A phenylalanine near the start of a helix marked the site studied here, a largely hydrophobic surface on a helix-turn-helix transcriptional regulator from Lachnospiraceae. All structures and binding outcomes below came from computation, not measurement.

Target sequence: MDETYVNERIKQICAEKGWSNYRLAKECGIPSSTVHNILHKVSAPSFVSLLKICNGLGITMAQFFAEDGDAVDLTGEQREVLDLYNDLSVHEREIAVAYMRGLAARKG

Starting 94-residue minibinder: MKRELLRFKNKTQRILTKVLVFGEKVTEEELREAKEELARLEREAAKSSMSEEDIRNAREGMEAMVAILEDPEKADDDELYARIIRYALVLPRL

Structure prediction before any mutation:
Amino acid sequence: MDETYVNERIKQICAEKGWSNYRLAKECGIPSSTVHNILHKVSAPSFVSLLKICNGLGITMAQFFAEDGDAVDLTGEQREVLDLYNDLSVHEREIAVAYMRGLAARKG
Amino acid sequence: MKRELLRFKNKTQRILTKVLVFGEKVTEEELREAKEELARLEREAAKSSMSEEDIRNAREGMEAMVAILEDPEKADDDELYARIIRYALVLPRL
């Protein structure tokens, strides 16, 4: 495994979110010096720092490493629903979502 | 298999976070359940369509996470960290 892979992933996620170094430090509860070292590849983040970063980003470690976001902890029923949804056309997806909204609103 | 391995990793990560980030303690029940689940998942992976390399990476990652649950000072062990990363990298490909 490339020792800088984790550092590069952190940089990528921050860029996607539009987060500054300051915001990364604040949201994750890590010192600004630690953020600097990570972003300038001075050292790989520790395991504890990685846990803090995932917690601050609101993602799991599996999501952190998933390039397309496929690592979601779903039940079998939830996965089946997503698989069905993904097989639908854009228009059919709109219909399916509208139907589910109607069912959910009926209880409200 | 993918969903069960992901569930184990996510649950164990939550426990490690509370211990390593928030200073809480692992309960004996949490540790026992993690060890039991590891053994079960290893057996089920052996029956699955997973490659031997993927099975090994998942097993070593699960073992590394449980080792840190047992002894949080091992969180500084670079080899255990590398095994946990390899486990996380296997999951999207399954």

That phenylalanine, Phe47 of the target, initially touched binder residues Leu16 and Leu20 (helix 1), Ile68 (helix 3), and Tyr81 and Ile84 (helix 4). Binder helix 1 also crossed the target's Leu51, Thr60 and Met61, while helix 4 extended to its Met1 and Phe65. Every mutation was made in the binder and compared with the parent, the best design up to that point.

## Trial 1

Together, p.Gln13Arg and p.Val21Phe greatly weakened predicted affinity. In binder helix 1, Gln13 had touched the target's Leu51, Thr60 and Met61 and hydrogen-bonded to the Met61 backbone, while Val21 lay against its Leu51 and Lys52. The variant could not be placed reliably, so crowding by either larger side chain was only a conjecture.

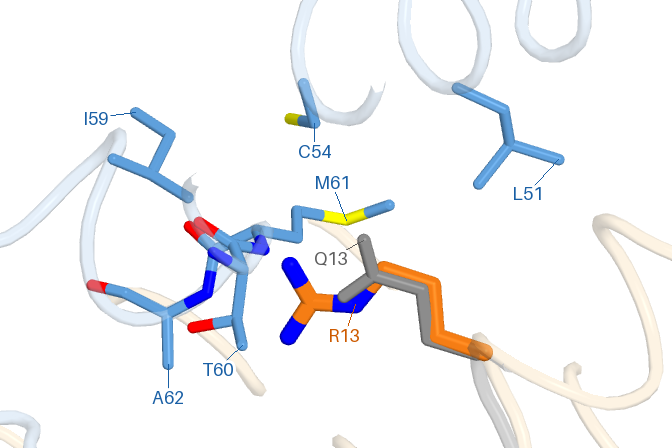
Mutation p.Gln13Arg near target Leu51, Thr60 and Met61, with the variant overlaid on the parent's pose (old side chain gray, new orange, target residues blue). Here and below, any dashes link polar atoms that lie close in one sampled model; the text follows the consensus of the predictions, so the two can differ.

## Trial 2

Given p.Ala75Tyr and p.Arg86Tyr, the binder was predicted to bind less well. Its loop residue Ala75 had grazed the target's Phe47 and Val48, and its Arg86, in helix 4, had made no lasting contact. No dependable binding geometry emerged, leaving the cause unresolved.

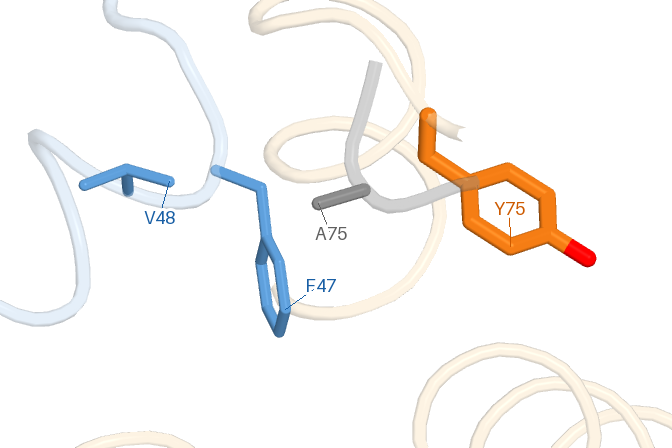
Mutation p.Ala75Tyr near target Phe47 and Val48, with the variant overlaid on the parent's pose.

## Trial 3

After p.Gln13Glu, the binder showed a gain in computed affinity. Glu13 kept the hydrogen bond to the target's Met61 backbone and the packing against Thr60 and Met61, but left Leu51. Nearby, binder Lys9 moved from target Met61 to Ala62. A carboxylate accepts hydrogen bonds more strongly than an amide, which may have explained the gain. This variant became the parent.

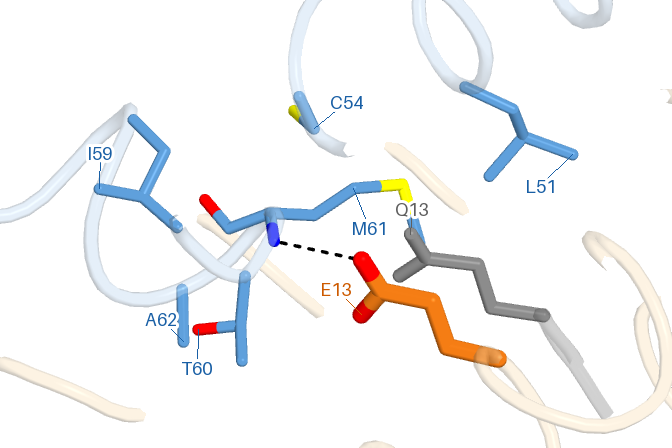
Mutation p.Gln13Glu beside target Leu51, Thr60 and Met61.

## Trial 4

The binder was altered by p.Phe22Tyr and p.Tyr81Phe, and its modelled grip stayed about the same. In helix 1, Tyr22 hydrogen-bonded to the target's Asn55, where Phe22 had simply packed. Binder Phe81, lacking a hydroxyl, lost the bond to the target's Pro45 backbone but stayed on Ser46 and Phe47 and reached Leu50. The changes may have offset each other, or each mattered little. The parent was retained.

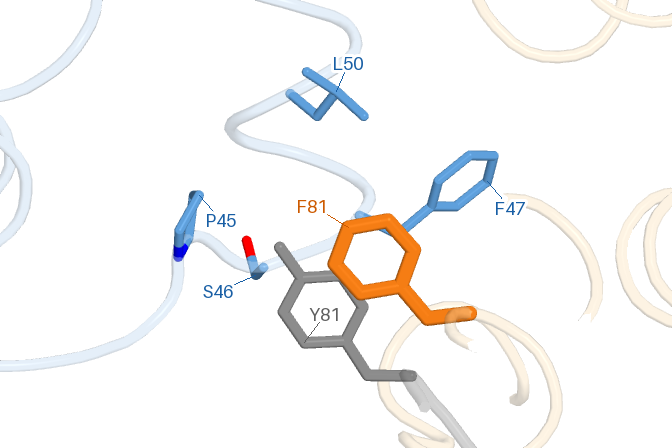
Mutation p.Tyr81Phe beside target Pro45, Ser46, Phe47 and Leu50.

## Trial 5

The pair p.Ala75Lys and p.Leu89Arg was expected to raise affinity. Lys75 reached from the binder's loop to rest on the target's Val48. In helix 4, Arg89 lay against the target's Tyr5 and Phe65, whereas Leu89 had touched Met1 and Phe65. Arginine's long chain and flat charged tip can suit aromatic neighbours, although this trial could not apportion the credit. Both mutations were carried forward.

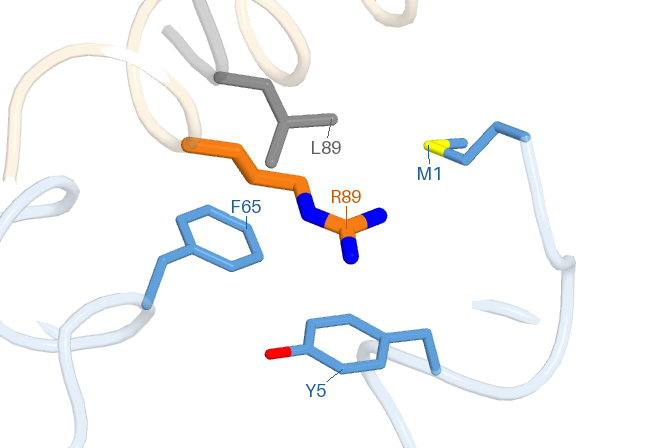
Mutation p.Leu89Arg beside target Met1, Tyr5 and Phe65.

## Trial 6

For p.Lys9Arg with p.Met65Tyr, predicted affinity fell sharply. Binder Arg9 touched the target's Ala62, as lysine had, and Tyr65 in helix 3 only brushed the target's Phe47 and Met61. Elsewhere, binder Leu6 and Asn10 lost target Asp73, and binder Ile84 lost target Met61. The bulkier residues may have disturbed neighbouring packing while adding little of their own.

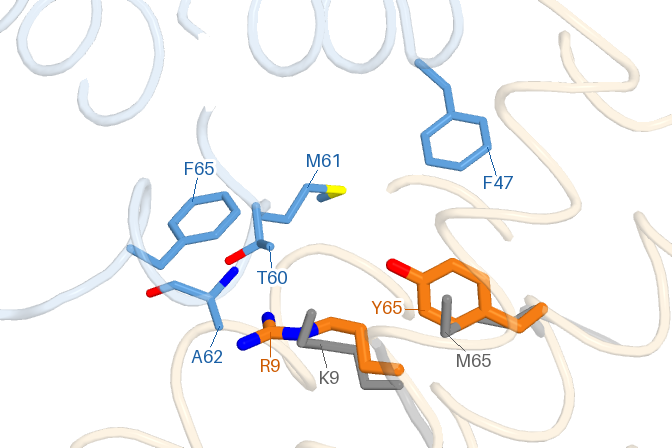
Mutations p.Lys9Arg and p.Met65Tyr near target Phe47, Met61 and Ala62.

## Trial 7

With p.Leu6Val and p.Lys9Met, both in helix 1, the binder was predicted to bind better. Its Val6 touched the target's Val72 as well as Asp73, and Met9 added target Met61 to the existing Ala62 contact. Binder Asn10 switched its hydrogen bond from target Asp73 to Thr60. An uncharged methionine plausibly suited the nonpolar Met61 and Ala62 better than lysine. The pair entered the parent.

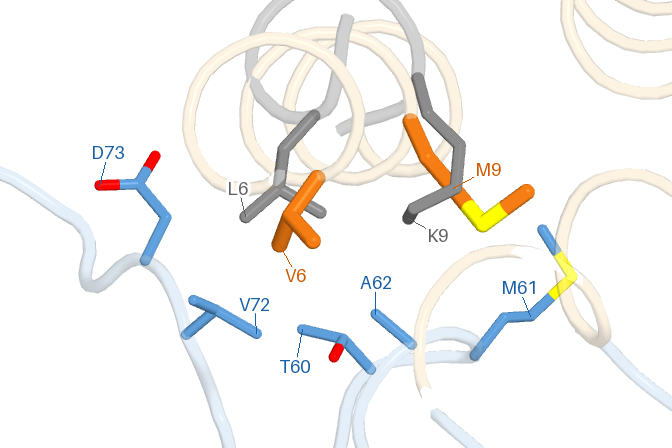
Mutations p.Leu6Val and p.Lys9Met beside target Met61, Ala62, Val72 and Asp73.

## Trial 8

After p.Val6Pro and p.Tyr81Arg, the binder showed a large loss in computed affinity. Neither new residue stayed in touch with the target, so the packing on its Val72, Asp73, Ser46 and Phe47 and the bond to its Pro45 backbone disappeared from these positions. The binder shifted, and its Met9 and Asn10 lost their partners too. Proline could have distorted helix 1, and arginine was probably ill suited to the nonpolar surface around target Phe47.

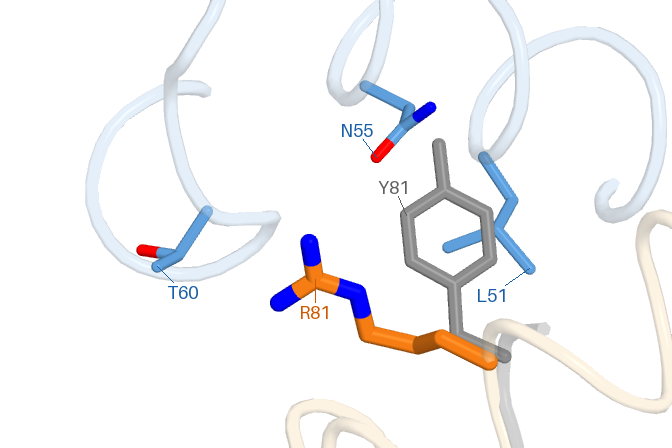
Mutation p.Tyr81Arg with target Leu51, Asn55 and Thr60, the parent overlaid on the new pose.

## Trial 9

The mutations p.Ile68Leu and p.Tyr81Val left the modelled grip essentially as it was. Binder Leu68 met the target's Phe47 just as isoleucine had. Val81 also held Phe47 but gave up target Ser46 and the Pro45 hydrogen bond. As in trial 4, that bond appeared dispensable when a nonpolar side chain still covered Phe47. Neither mutation was kept.

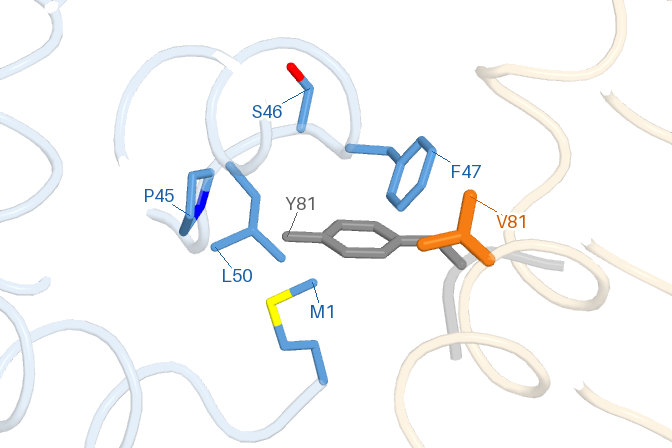
Mutation p.Tyr81Val near target Pro45, Ser46 and Phe47.

## Trial 10

Combining p.Val6Asn with p.Leu20Met was expected to lower affinity. Binder Asn6 left the target's Val72 and Asp73 and merely skimmed Ala62. Binder Met20 kept the target's Val48 and Leu51 but no longer reached Phe47. Both mutations thus removed nonpolar packing, and either could have caused the decline.

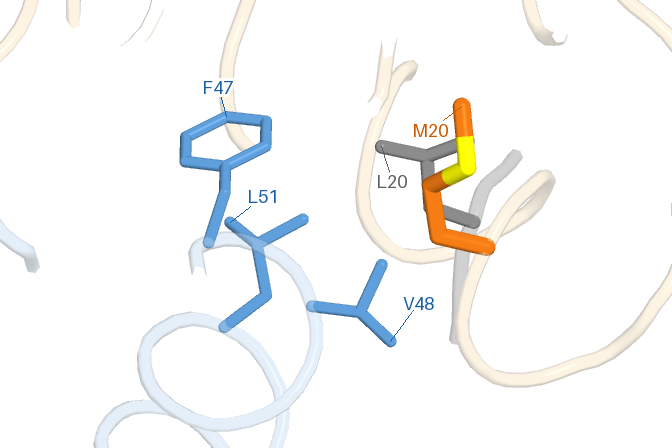
Mutation p.Leu20Met beside target Phe47, Val48 and Leu51.

## Trial 11

For p.Val6Leu with p.Glu42Ala, predicted affinity was about unchanged. The restored binder Leu6 made only glancing contact with the target's Ala62, Ala71 and Val72, and position 42, in helix 2, stayed off the interface. This tolerance of leucine hinted that Met9 had supplied more of the gain in trial 7. The parent stood.

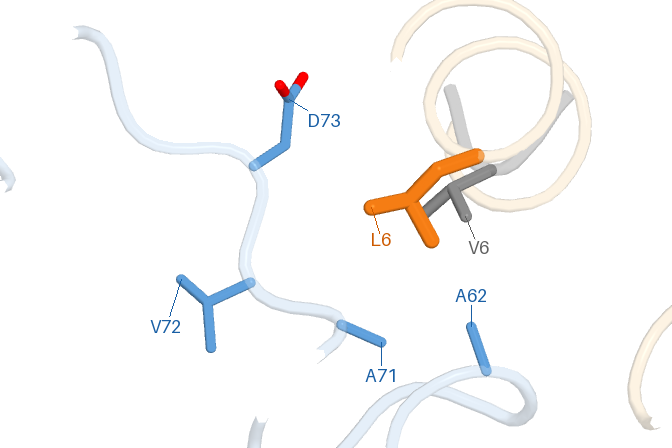
Mutation p.Val6Leu near target Ala62, Ala71, Val72 and Asp73.

## Trial 12

Given p.Lys2Trp and p.Tyr81Leu, the binder was predicted to bind worse. At the start of helix 1, Trp2 spread over the target's Val72, Asp73 and Leu74, whereas lysine had only grazed Asp70. Binder Leu81 kept target Ser46 and Phe47 without the Pro45 bond, and binder Asn10 lost its bond to target Thr60. Since phenylalanine and valine had been tolerated at position 81, the tryptophan was a suspect, but the contacts did not settle the matter.

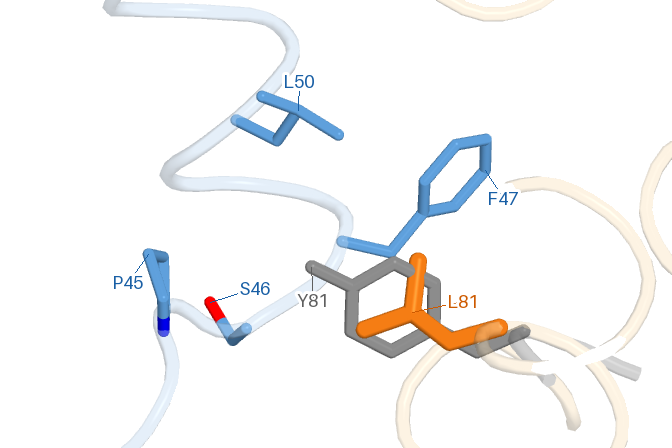
Mutation p.Tyr81Leu beside target Pro45, Ser46 and Phe47.

## Trial 13

After p.Ile85Tyr and p.Ala88Gly in helix 4, the binder gained computed affinity over the parent. Ile85 had touched only the target's Phe65, but Tyr85 also reached Met1, Asp2, Tyr5 and Val6 at the target's N-terminus. Binder Gly88 largely relinquished alanine's contact with Phe65. The broad ring appeared to fill space that isoleucine had left open, perhaps with room provided by the glycine. Both were carried forward.

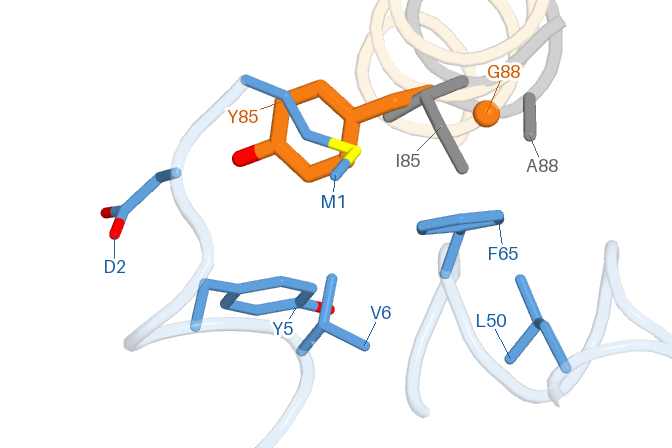
Mutations p.Ile85Tyr and p.Ala88Gly beside target Met1, Asp2, Tyr5, Val6 and Phe65.

## Trial 14

The binder was altered by p.Lys75Ala alone, and its modelled grip held roughly steady. Lysine's packing on the target's Val48 gave way to a faint touch on Phe47 and Val48. That contact evidently contributed little, pointing to Arg89 as the likelier source of the gain in trial 5. The parent kept Lys75.

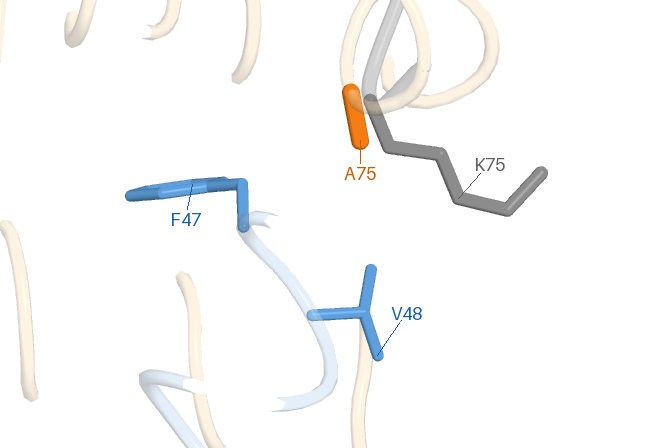
Mutation p.Lys75Ala near target Phe47 and Val48.

## Trial 15

Introducing p.Leu16Gln and p.Arg89Met was expected to reduce affinity. In this parent, binder Arg89 packed against the target's Tyr5 and Phe65, hydrogen-bonded to Tyr5 and the Phe65 backbone, and formed a salt bridge with Glu67. Met89 preserved only the packing on Tyr5. Binder Gln16 still touched target Phe47, but set a polar amide where leucine had been. Either change could have been costly.

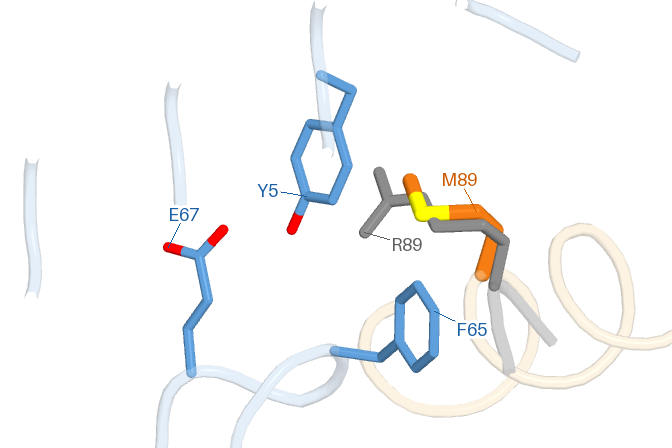
Mutation p.Arg89Met beside target Tyr5, Phe65 and Glu67.

## Trial 16

On its own, p.Tyr85Ile weakened predicted affinity. Binder Ile85 kept the target's Phe65 but lost Met1, Asp2, Tyr5 and Val6, and binder Pro92 came away from target Ala66. This reversion isolated the tyrosine's contribution in the Gly88 background and suggested that its reach to the target's N-terminus mattered.

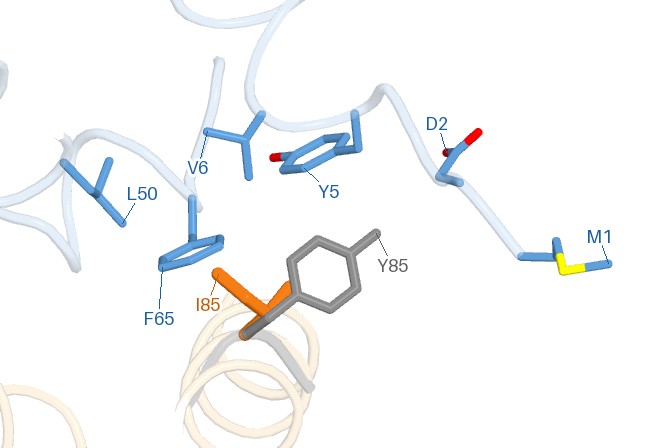
Mutation p.Tyr85Ile near target Met1, Asp2, Tyr5, Val6 and Phe65.

## Trial 17

With p.Gly88Gln and p.Arg89Lys, the binder was predicted to bind far worse. Its Gln88 pressed against the target's Met61 and Phe65. Lys89 retained the charge and the packing on Phe65, yet lost arginine's hydrogen bonds and the salt bridge to target Glu67. Binder Tyr85 also parted from target Tyr5. Lysine apparently could not reproduce the guanidinium geometry, and glutamine may have crowded the interface.

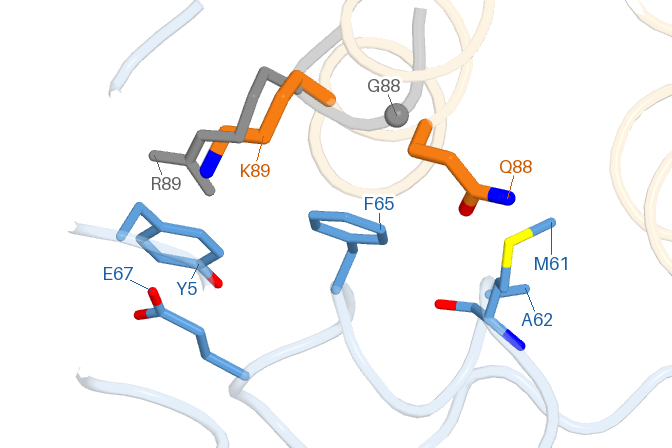
Mutations p.Gly88Gln and p.Arg89Lys beside target Tyr5, Met61, Phe65 and Glu67.

## Trial 18

After p.Lys75Ala and p.Arg89Phe, the binder showed a steep drop in computed affinity. Its Ala75 again just brushed the target's Phe47 and Val48. Phe89 packed against the target's Met1, Tyr5 and Phe65 but could form none of arginine's polar bonds. Because p.Lys75Ala alone had been neutral, the loss was attributable mainly to position 89, where packing seemed unable to replace those bonds.

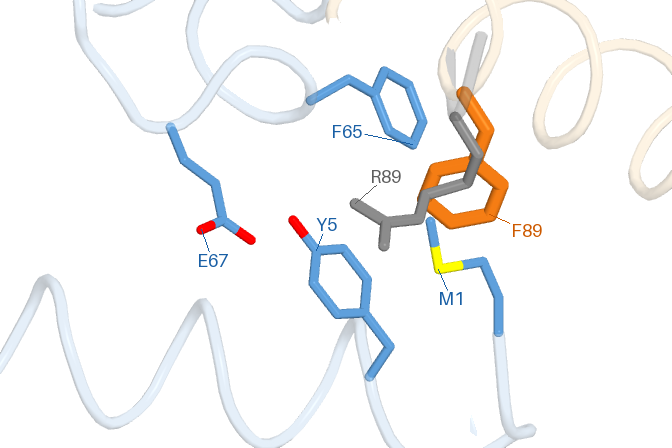
Mutation p.Arg89Phe beside target Met1, Tyr5, Phe65 and Glu67.

## Trial 19

The mutations p.Leu20Tyr and p.Pro92Glu loosened the modelled grip considerably. Binder Tyr20, like methionine earlier, kept the target's Val48 and Leu51 but lost Phe47. At the end of helix 4, Glu92 gave up proline's contact with target Ala66 and brought a negative charge close to target Glu67. Poorer packing and charge repulsion were both plausible causes.

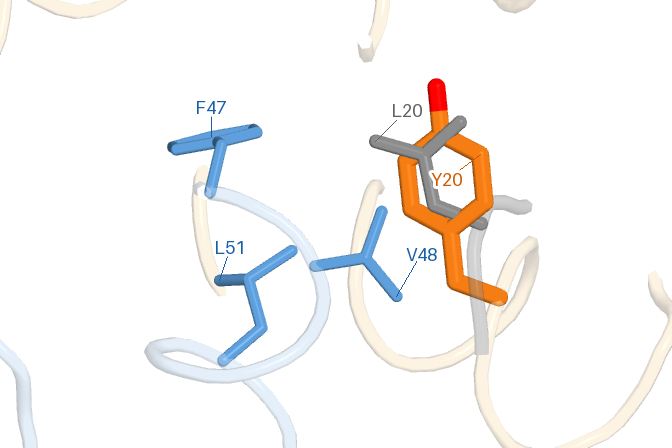
Mutation p.Leu20Tyr beside target Phe47, Val48 and Leu51.

## Final design

The best design was the variant from trial 13, carrying p.Leu6Val, p.Lys9Met, p.Gln13Glu, p.Ala75Lys, p.Ile85Tyr, p.Ala88Gly and p.Leu89Arg. It was predicted to bind far better than the starting design, and its interface was modelled with confidence.

Final sequence: MKRELVRFMNKTERILTKVLVFGEKVTEEELREAKEELARLEREAAKSSMSEEDIRNAREGMEAMVAILEDPEKKDDDELYARIYRYGRVLPRL

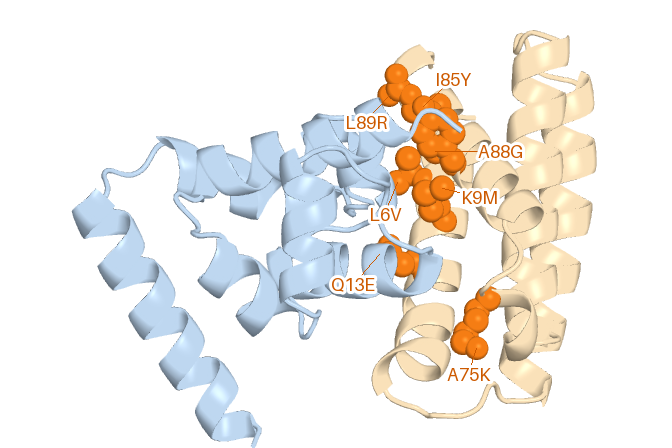
The whole final complex, with the target pale blue, the binder pale orange and side chains that differ from the start as orange spheres.

## What the target favoured

The predictions favoured nonpolar cover for the target's Phe47, Val48 and Leu51, provided by binder Leu16, Leu20, Ile68, Tyr81 and Ile84. Position 81 accepted tyrosine, phenylalanine or valine in the combinations tried, whereas both replacements of Leu20 lost Phe47 and belonged to poorer variants. At the target's Thr60, Met61 and Ala62, they favoured glutamate at binder position 13, bonded to the Met61 backbone, alongside methionine at 9 and valine or leucine at 6.

Around the target's N-terminus and Phe65, the preferred binder residues were a broad tyrosine at 85 and an arginine at 89 that combined packing with bonds to target Tyr5, Phe65 and Glu67. Binder position 75 served equally well as lysine or alanine.

The predictions argued against replacing binder Arg89, even with lysine, or reverting Tyr85 to isoleucine. More tentatively, since these changes were only tried in pairs, they disfavoured proline or asparagine at binder position 6, arginine at 13 or 81, polar residues at 16, extra bulk at 21, 65 or 88, and an acidic residue near the target's Glu67.